Interviewer: How does a small helical binder grip a surface where oily patches lie among many charged side chains? That is the problem posed by this site on ribosome-binding factor A from the Parcubacteria group.

The target sequence is: MRKIKKGKLEEIIHRLAAEFARDTASDTSLLTITRVELSPTGKEAKIYFTTMPENRENAALKFLIRKIPEFRKYVRVKSRIGVVPRIDFTIDYGERNRQRLDELSKKE

The starting binder is: HKLLKKFYKEEMKEFKSKLKYNIKSYKELMEKIKNGEGTEDIKEQAIALYRAIEDLLKYMPEFEKLYKEKLKQ

In silico complex, binder last:
């Protein structure tokens, strides 16, 4: 019996989160899962996302937080993971802003 | 660095607005819990919102640090 490595578990959760968001957010703007970060023990997963347009991120956050129990059930059903990590959704502030700062610093 | 400064100021203003809105939402959920209206879902939402506030407060100084580093370049 083989343990699931932390990196593989992140990939599984990322894929399932992207599928879940696509399947359940039929009336929501474009919601993109950008990365998943597991805690060192693997018992907690932080799932980062962005929205298009950007001003919809708070509405998306509230939607995703409300859907955490359903998403955990989705992960349990769609994967062979015996123990589903605690899920925490958050807006991905860092990636977009880092890229924009880099672009603007080059223009001047 | 005019464009860089403008972007930073606008984004920090947005972060402060997000922080204010999230804190208001958190307080509303905590009031429901205090008044006996706290379902398990409401309590979970409050916990998640509190963590979102903490993450935003942690990120804002990191964004300022990155901005200052780019100003030196």
């Amino acid at each position: 019996m083989r343990k699931i490595k932390k990196g593989k578990l992140e990939e599984i959760i990322h894929r399932l989160a992207a599928e879940f968001a696509r399947d359940t957010a039929s009336d929501t703007s474009l919601l993109t899962i950008t990365r998943v970060e597991l805690s060192p023990t693997g018992k907690e997963a932080k799932i980062y996302f962005t929205t298009m347009p950007e001003n919809r991120e708070n509405a998306a956050l509230k939607f995703l937080i409300r859907k955490i129990p359903e998403f955990r059930k989705y992960v349990r059903v769609k994967s062979r993971i015996g123990v589903v990590p605690r899920i925490d959704f958050t807006i991905d502030y860092g990636e977009r802003n880092r890229q924009r700062l880099d672009e603007l610093s080059k223009k001047e | 660095h005019k464009l860089l400064k403008k972007f930073y100021k606008e984004e920090m203003k947005e972060f402060k607005s997000k922080l204010k809105y999230n804190i208001k939402s958190y307080k509303e959920l905590m009031e429901k819990i205090k008044n006996g209206e706290g379902t398990e879902d409401i309590k979970e939402q409050a916990i998640a919102l509190y963590r979102a506030i903490e993450d935003l407060l942690k990120y804002m100084p990191e964004f300022e640090k990155l901005y200052k580093e780019k100003l030196k370049q």

Designer: It has to cover the hydrocarbon while giving nearby polar groups suitable partners. This binder lays two helices against the target's helices and strands. All structures and outcomes here are computed, by comparing predicted interfaces, and none is measured. Each round is judged against the template, meaning the best design so far.

Interviewer: What happens with Y21Q in the binder's first helix and Y59L in its second?

Designer: The pair is predicted to be harmful. In the template, Y21 hydrogen-bonds to target K62, while Y59 rests on target Y93 and G94 and hydrogen-bonds to the Y93 backbone and N97. Leucine's side chain cannot make such bonds, but the variant has no reliable placement, so the cause is uncertain.

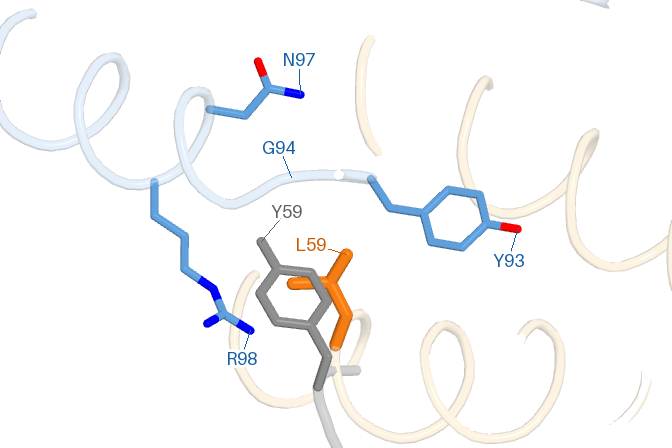
Y59L near target Y93, G94, N97 and R98, with the old side chain gray, the new one orange and target residues blue. These views use one predicted model apiece and draw its polar contacts as dashes; some don't hold up in repeat predictions, and the text doesn't count them.

Interviewer: What about L3I with L66Y?

Designer: They are predicted to be harmless, but no gain, so the template stays. I3 keeps leucine's contacts with target L104 and E108. Y66 still lies against target R98 and L101 and adds a hydrogen bond to D102. An extra bond need not improve an interface.

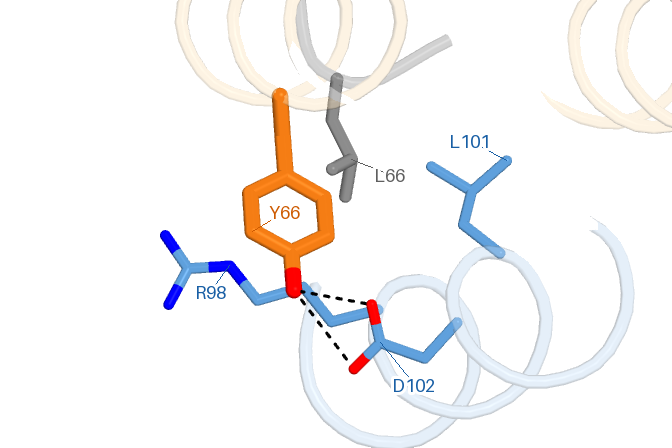
L66Y beside target R98, L101 and D102.

Interviewer: And F15G with L49V?

Designer: That is expected to hurt, and the binder's position becomes uncertain. F15 lies against target Y93, whereas L49 has no consistent partner. Glycine removes the ring and favors helices poorly, a plausible cost, though valine may contribute.

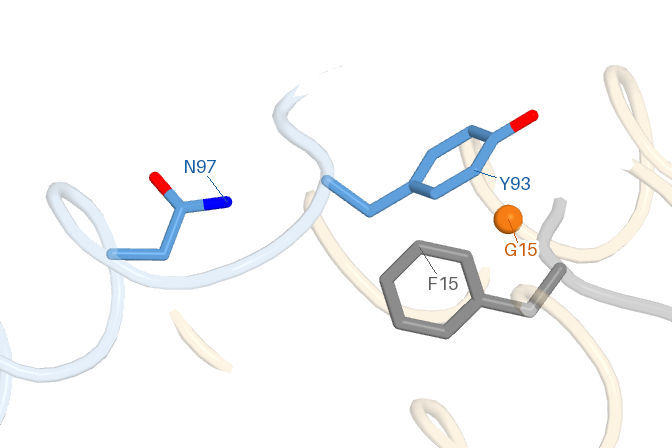
F15G near target Y93 and N97.

Interviewer: How do Q45D and R51S fare in the second helix?

Designer: This variant is predicted to bind more weakly. Q45 only grazes target R66, and R51 sits near the like charge of target R86. Removing that repulsion sounds attractive, but no dependable arrangement emerges to show what either new residue does.

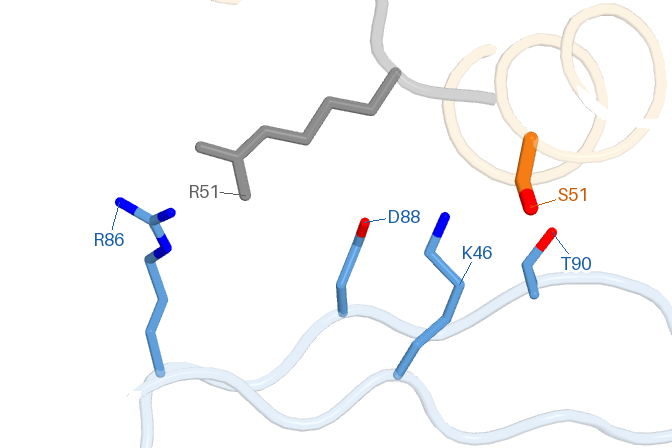
R51S, overlaid on the earlier design's pose, near target K46, R86, D88 and T90.

Interviewer: What do N22Q and S25E do in the first helix?

Designer: They are expected to help greatly, and the variant becomes the template. N22 hardly reaches target N58, but the longer Q22 hydrogen-bonds to it and leans on L61. S25 has no regular partner, whereas E25 lies along target K62 and forms a salt bridge with it. Extra reach with matching chemistry probably explains the gain, though the shares cannot be separated.

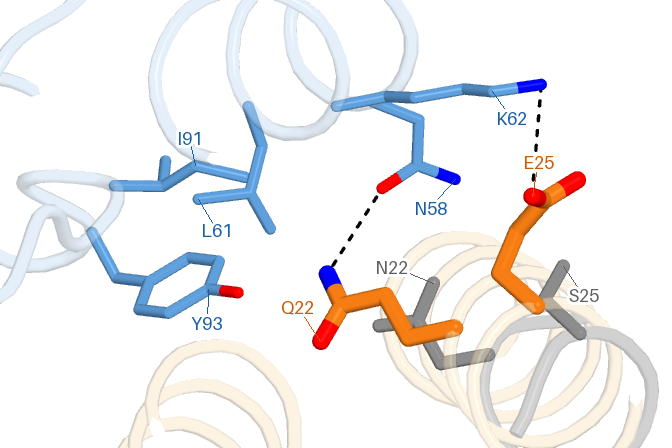
N22Q and S25E among target N58, L61, K62, I91 and Y93.

Interviewer: Suppose that template takes L3N and K18R.

Designer: The combination is predicted to be harmful. N3 only brushes target L104 and loses the backbone hydrogen bond to E108. R18 keeps lysine's salt bridge to target E57 and stays near the positive R96, but gives up contact with I91 and Y93. Either loss could matter.

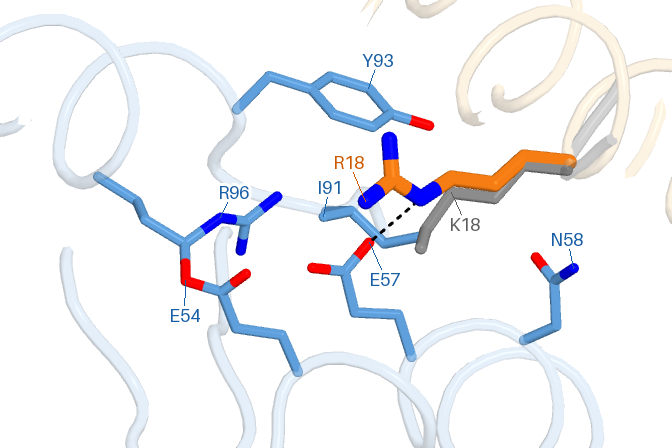
K18R near target E57, N58, I91, Y93 and R96.

Interviewer: And E11R with K18S?

Designer: These are predicted to be helpful, and both enter the template. E11 scarcely meets target R96 and N97, while R11 lies against N97 and hydrogen-bonds to it. S18 trades lysine's packing and salt bridge for a hydrogen bond to target N58, and leaves no positive charge beside R96. Those gains may outweigh the lost contacts.

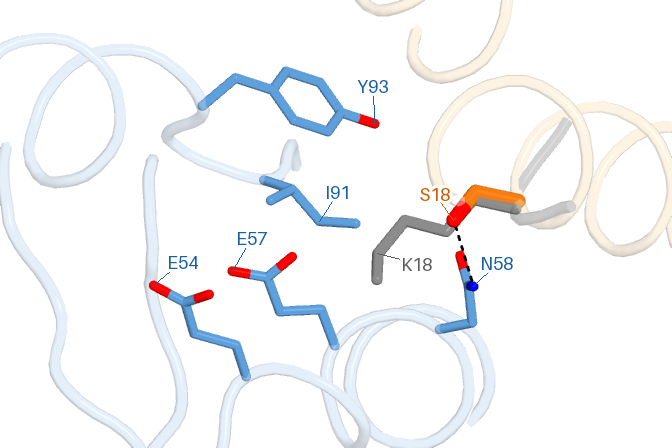
K18S near target E57, N58, I91 and Y93.

Interviewer: What comes of H1R and R51Y?

Designer: Weaker binding is predicted. R1 keeps the backbone hydrogen bond to target E108. In this template, R51 forms salt bridges with target E44 and D88, and tyrosine rests on R86 and D88 without replacing them. That suggests this strand surface favors a positive charge despite R86.

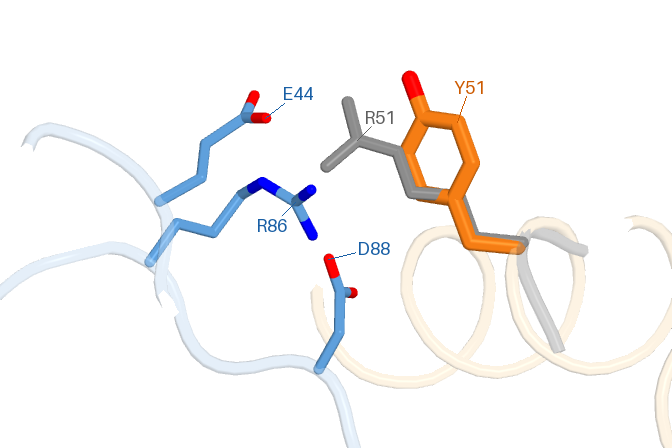
R51Y beside target E44, R86 and D88.

Interviewer: How about F15H with A48F?

Designer: They are expected to hurt badly. H15 swaps packing on target Y93 for a hydrogen bond to N97. F48 extends from alanine's partner, target I65, to I68 and D88, but binder D41, E44 and A52 lose their packing. The bulky ring may prop the helix away, and losing F15 could add to the damage.

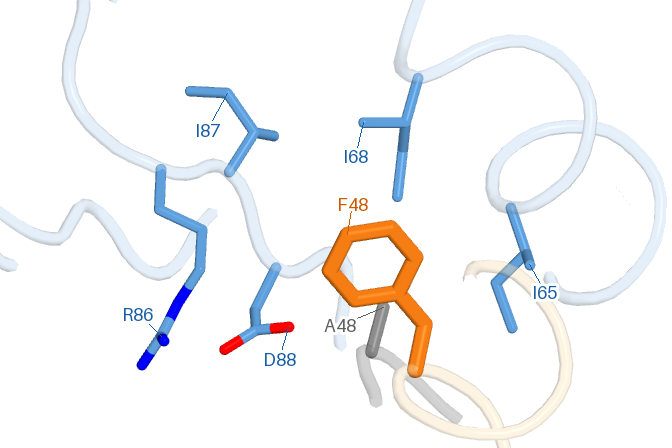
A48F among target I65, I68, R86, I87 and D88.

Interviewer: What if the binder's tip takes H1R and K2R?

Designer: That is predicted to be harmful. Both positions lose their backbone hydrogen bonds to target E108, as does L3. Arginine might seem a natural partner for glutamate, but neither new residue settles against the target.

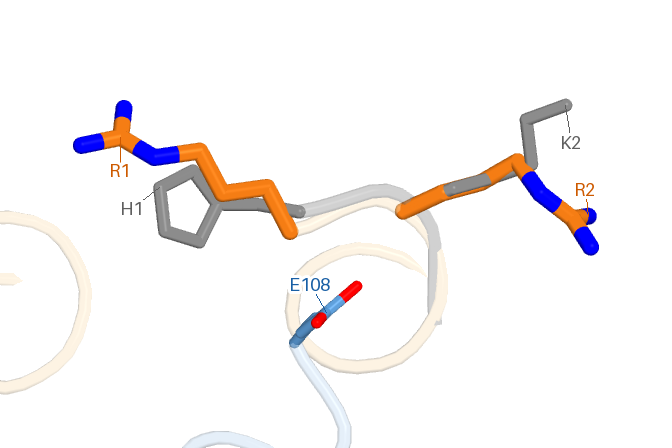
H1R and K2R near target E108.

Interviewer: What about R11G and D41L?

Designer: Much weaker binding is predicted. G11 loses arginine's hold on target N97, and L41 loses aspartate's contact with target P69. The binder shifts, and its tip lets go of target E108. Changes on both helices may together unseat it.

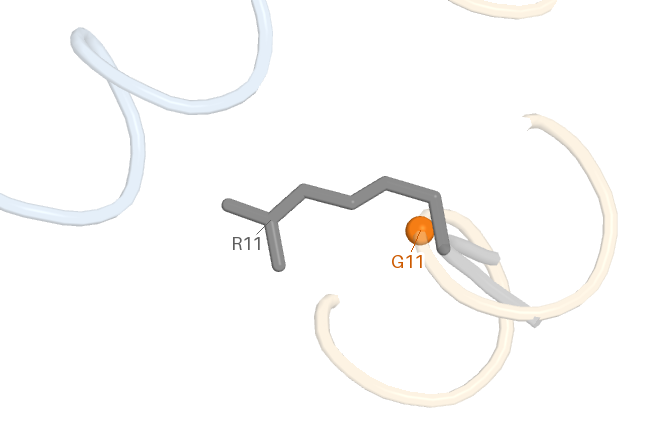
R11G, with the old binder overlaid on the new pose and no target residue close enough to draw.

Interviewer: And Q45E with L49M?

Designer: These are predicted to be harmless, leaving the template as it is. E45 lies against target I65 and R66 as glutamine does, and M49 takes over leucine's contact with I65. Similar shapes appear to do similar jobs.

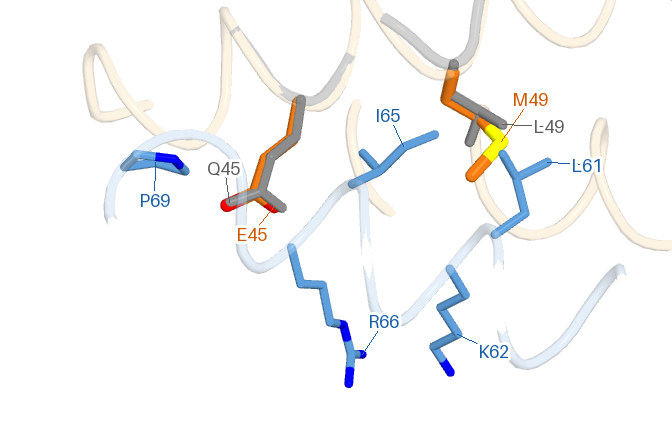
Q45E and L49M near target L61, K62, I65, R66 and P69.

Interviewer: What happens with D41P and F63E?

Designer: The pair is predicted to be very harmful. P41 still touches target P69, but E63 abandons phenylalanine's packing on target L101 and hardly reaches N97. Binder Y59, L66 and K70 also lose contacts. A charge probably suits this oily patch poorly, although proline could disturb the helix too.

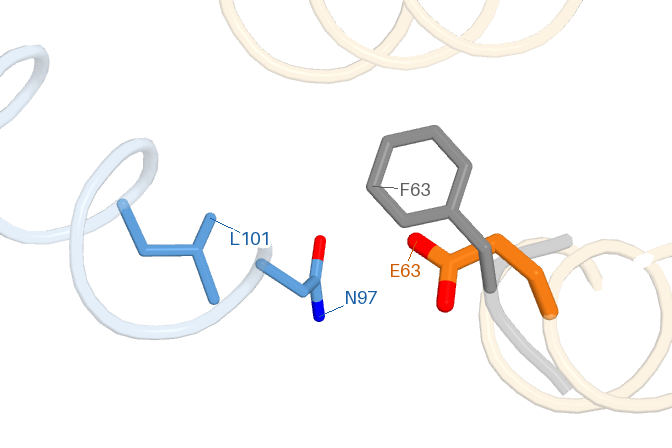
F63E near target N97 and L101.

Interviewer: How do I47M and L49E compare?

Designer: They are expected to make little difference and are not kept. I47 only skims target R86, and M47 has no lasting contact. E49 still rests on target I65. Elsewhere, binder E25 gains a salt bridge to target R66 while binder R51 loses one to target E44, perhaps an even trade.

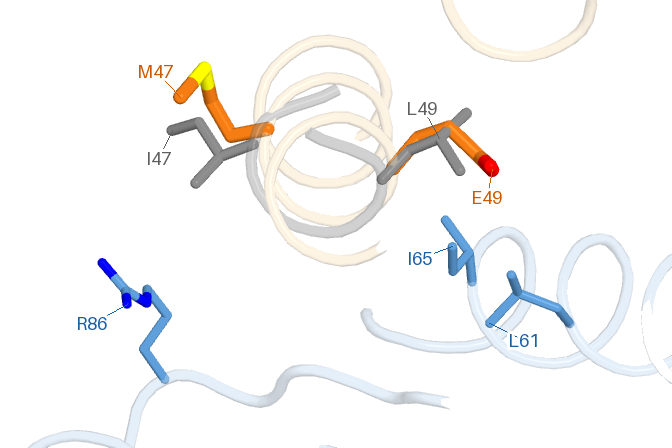
L49E and I47M near target L61, I65 and R86.

Interviewer: And S17G with L49M?

Designer: This variant is predicted to bind more tightly and becomes the template. Neither residue at 17 engages the target, and M49 rests on target I65 as leucine does. Binder E25 adds a salt bridge to target R66, though binder K32 now sits near that like charge. The contacts do not really explain the gain, and L49M brings none when paired with Q45E.

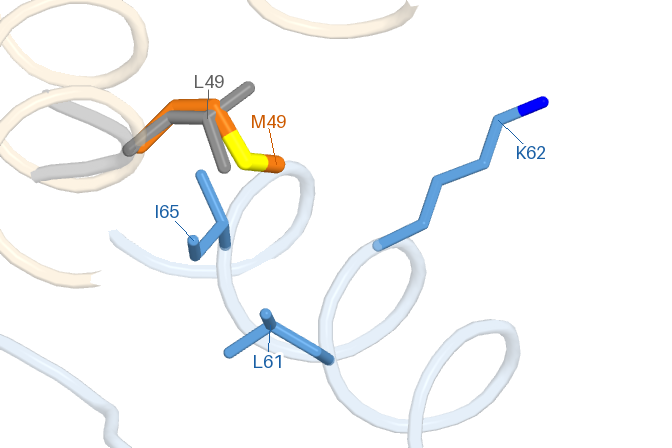
L49M beside target L61, K62 and I65.

Interviewer: What do F63T and K70T do?

Designer: They are expected to hurt severely. T63 loses target L101 and barely reaches N97. T70 gives up lysine's salt bridge to target D102 and its packing on D102 and S105. The binder's tip also releases target E108. Threonine seems too short to stand in for these side chains.

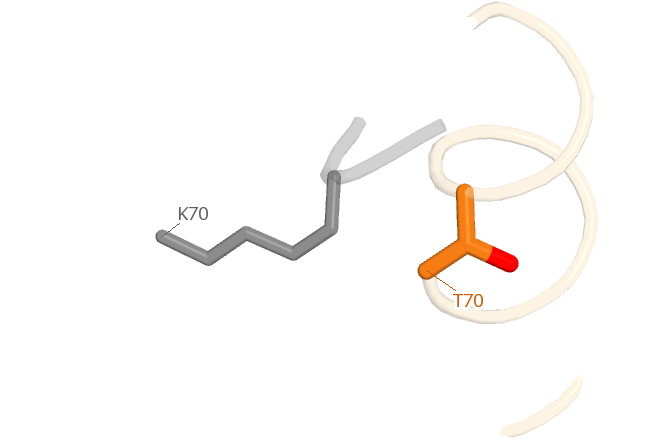
K70T, with the old binder overlaid on the new pose and no target residue near enough to draw.

Interviewer: What about S18L with E25N?

Designer: Binding is predicted to weaken. L18 touches target N58 but cannot make serine's hydrogen bond. N25 still lies against target K62, but without a charge it loses the salt bridges to K62 and R66. Both changes remove polar pairings, so either may be responsible.

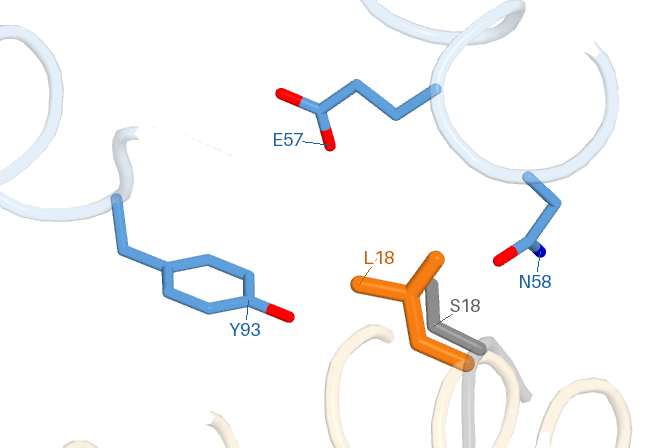
S18L near target E57, N58 and Y93.

Interviewer: Which design comes out best overall?

Designer: The one carrying E11R, S17G, K18S, N22Q, S25E and L49M. It has a confidently modelled interface and is predicted to bind much more tightly than the start.

Its sequence is: HKLLKKFYKERMKEFKGSLKYQIKEYKELMEKIKNGEGTEDIKEQAIAMYRAIEDLLKYMPEFEKLYKEKLKQ

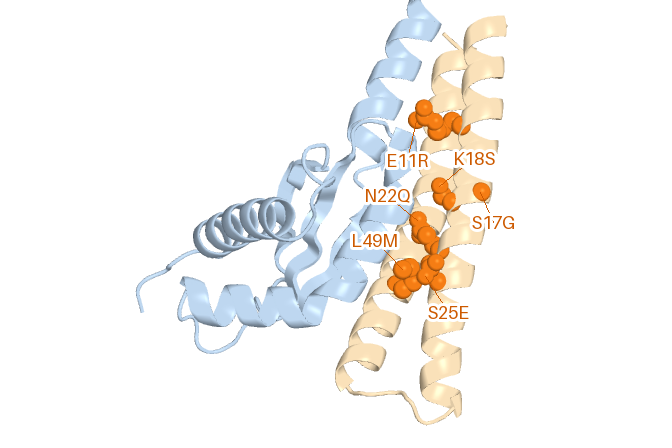
The whole final complex, with the target pale blue, the binder pale orange and side chains that differ from the start as orange spheres.

Interviewer: So what does this target want from a binder?

Designer: The predictions favor a hydrophobic core flanked by matched polar groups, though paired changes leave each position's share uncertain. Binder F15 and Y59 cover target Y93, with the tyrosine also hydrogen-bonding to N97. Binder F7, F63 and L66 cover target L101, and a small residue at 48 fits against target I65.

Around that core, they favor arginine at binder position 11 for target N97 and E54, and serine at 18 and glutamine at 22 for target N58. Charges should complement their neighbors: binder E25 for target K62 and R66, binder R51 for target E44 and D88, and binder K70 for target D102.

They disfavor stripping the aromatic core, adding bulk at 48, removing those charges or loosening the tip's backbone hold on target E108. Binder positions 45, 47, 49 and 66 appear more forgiving, though only for some of the replacements tried.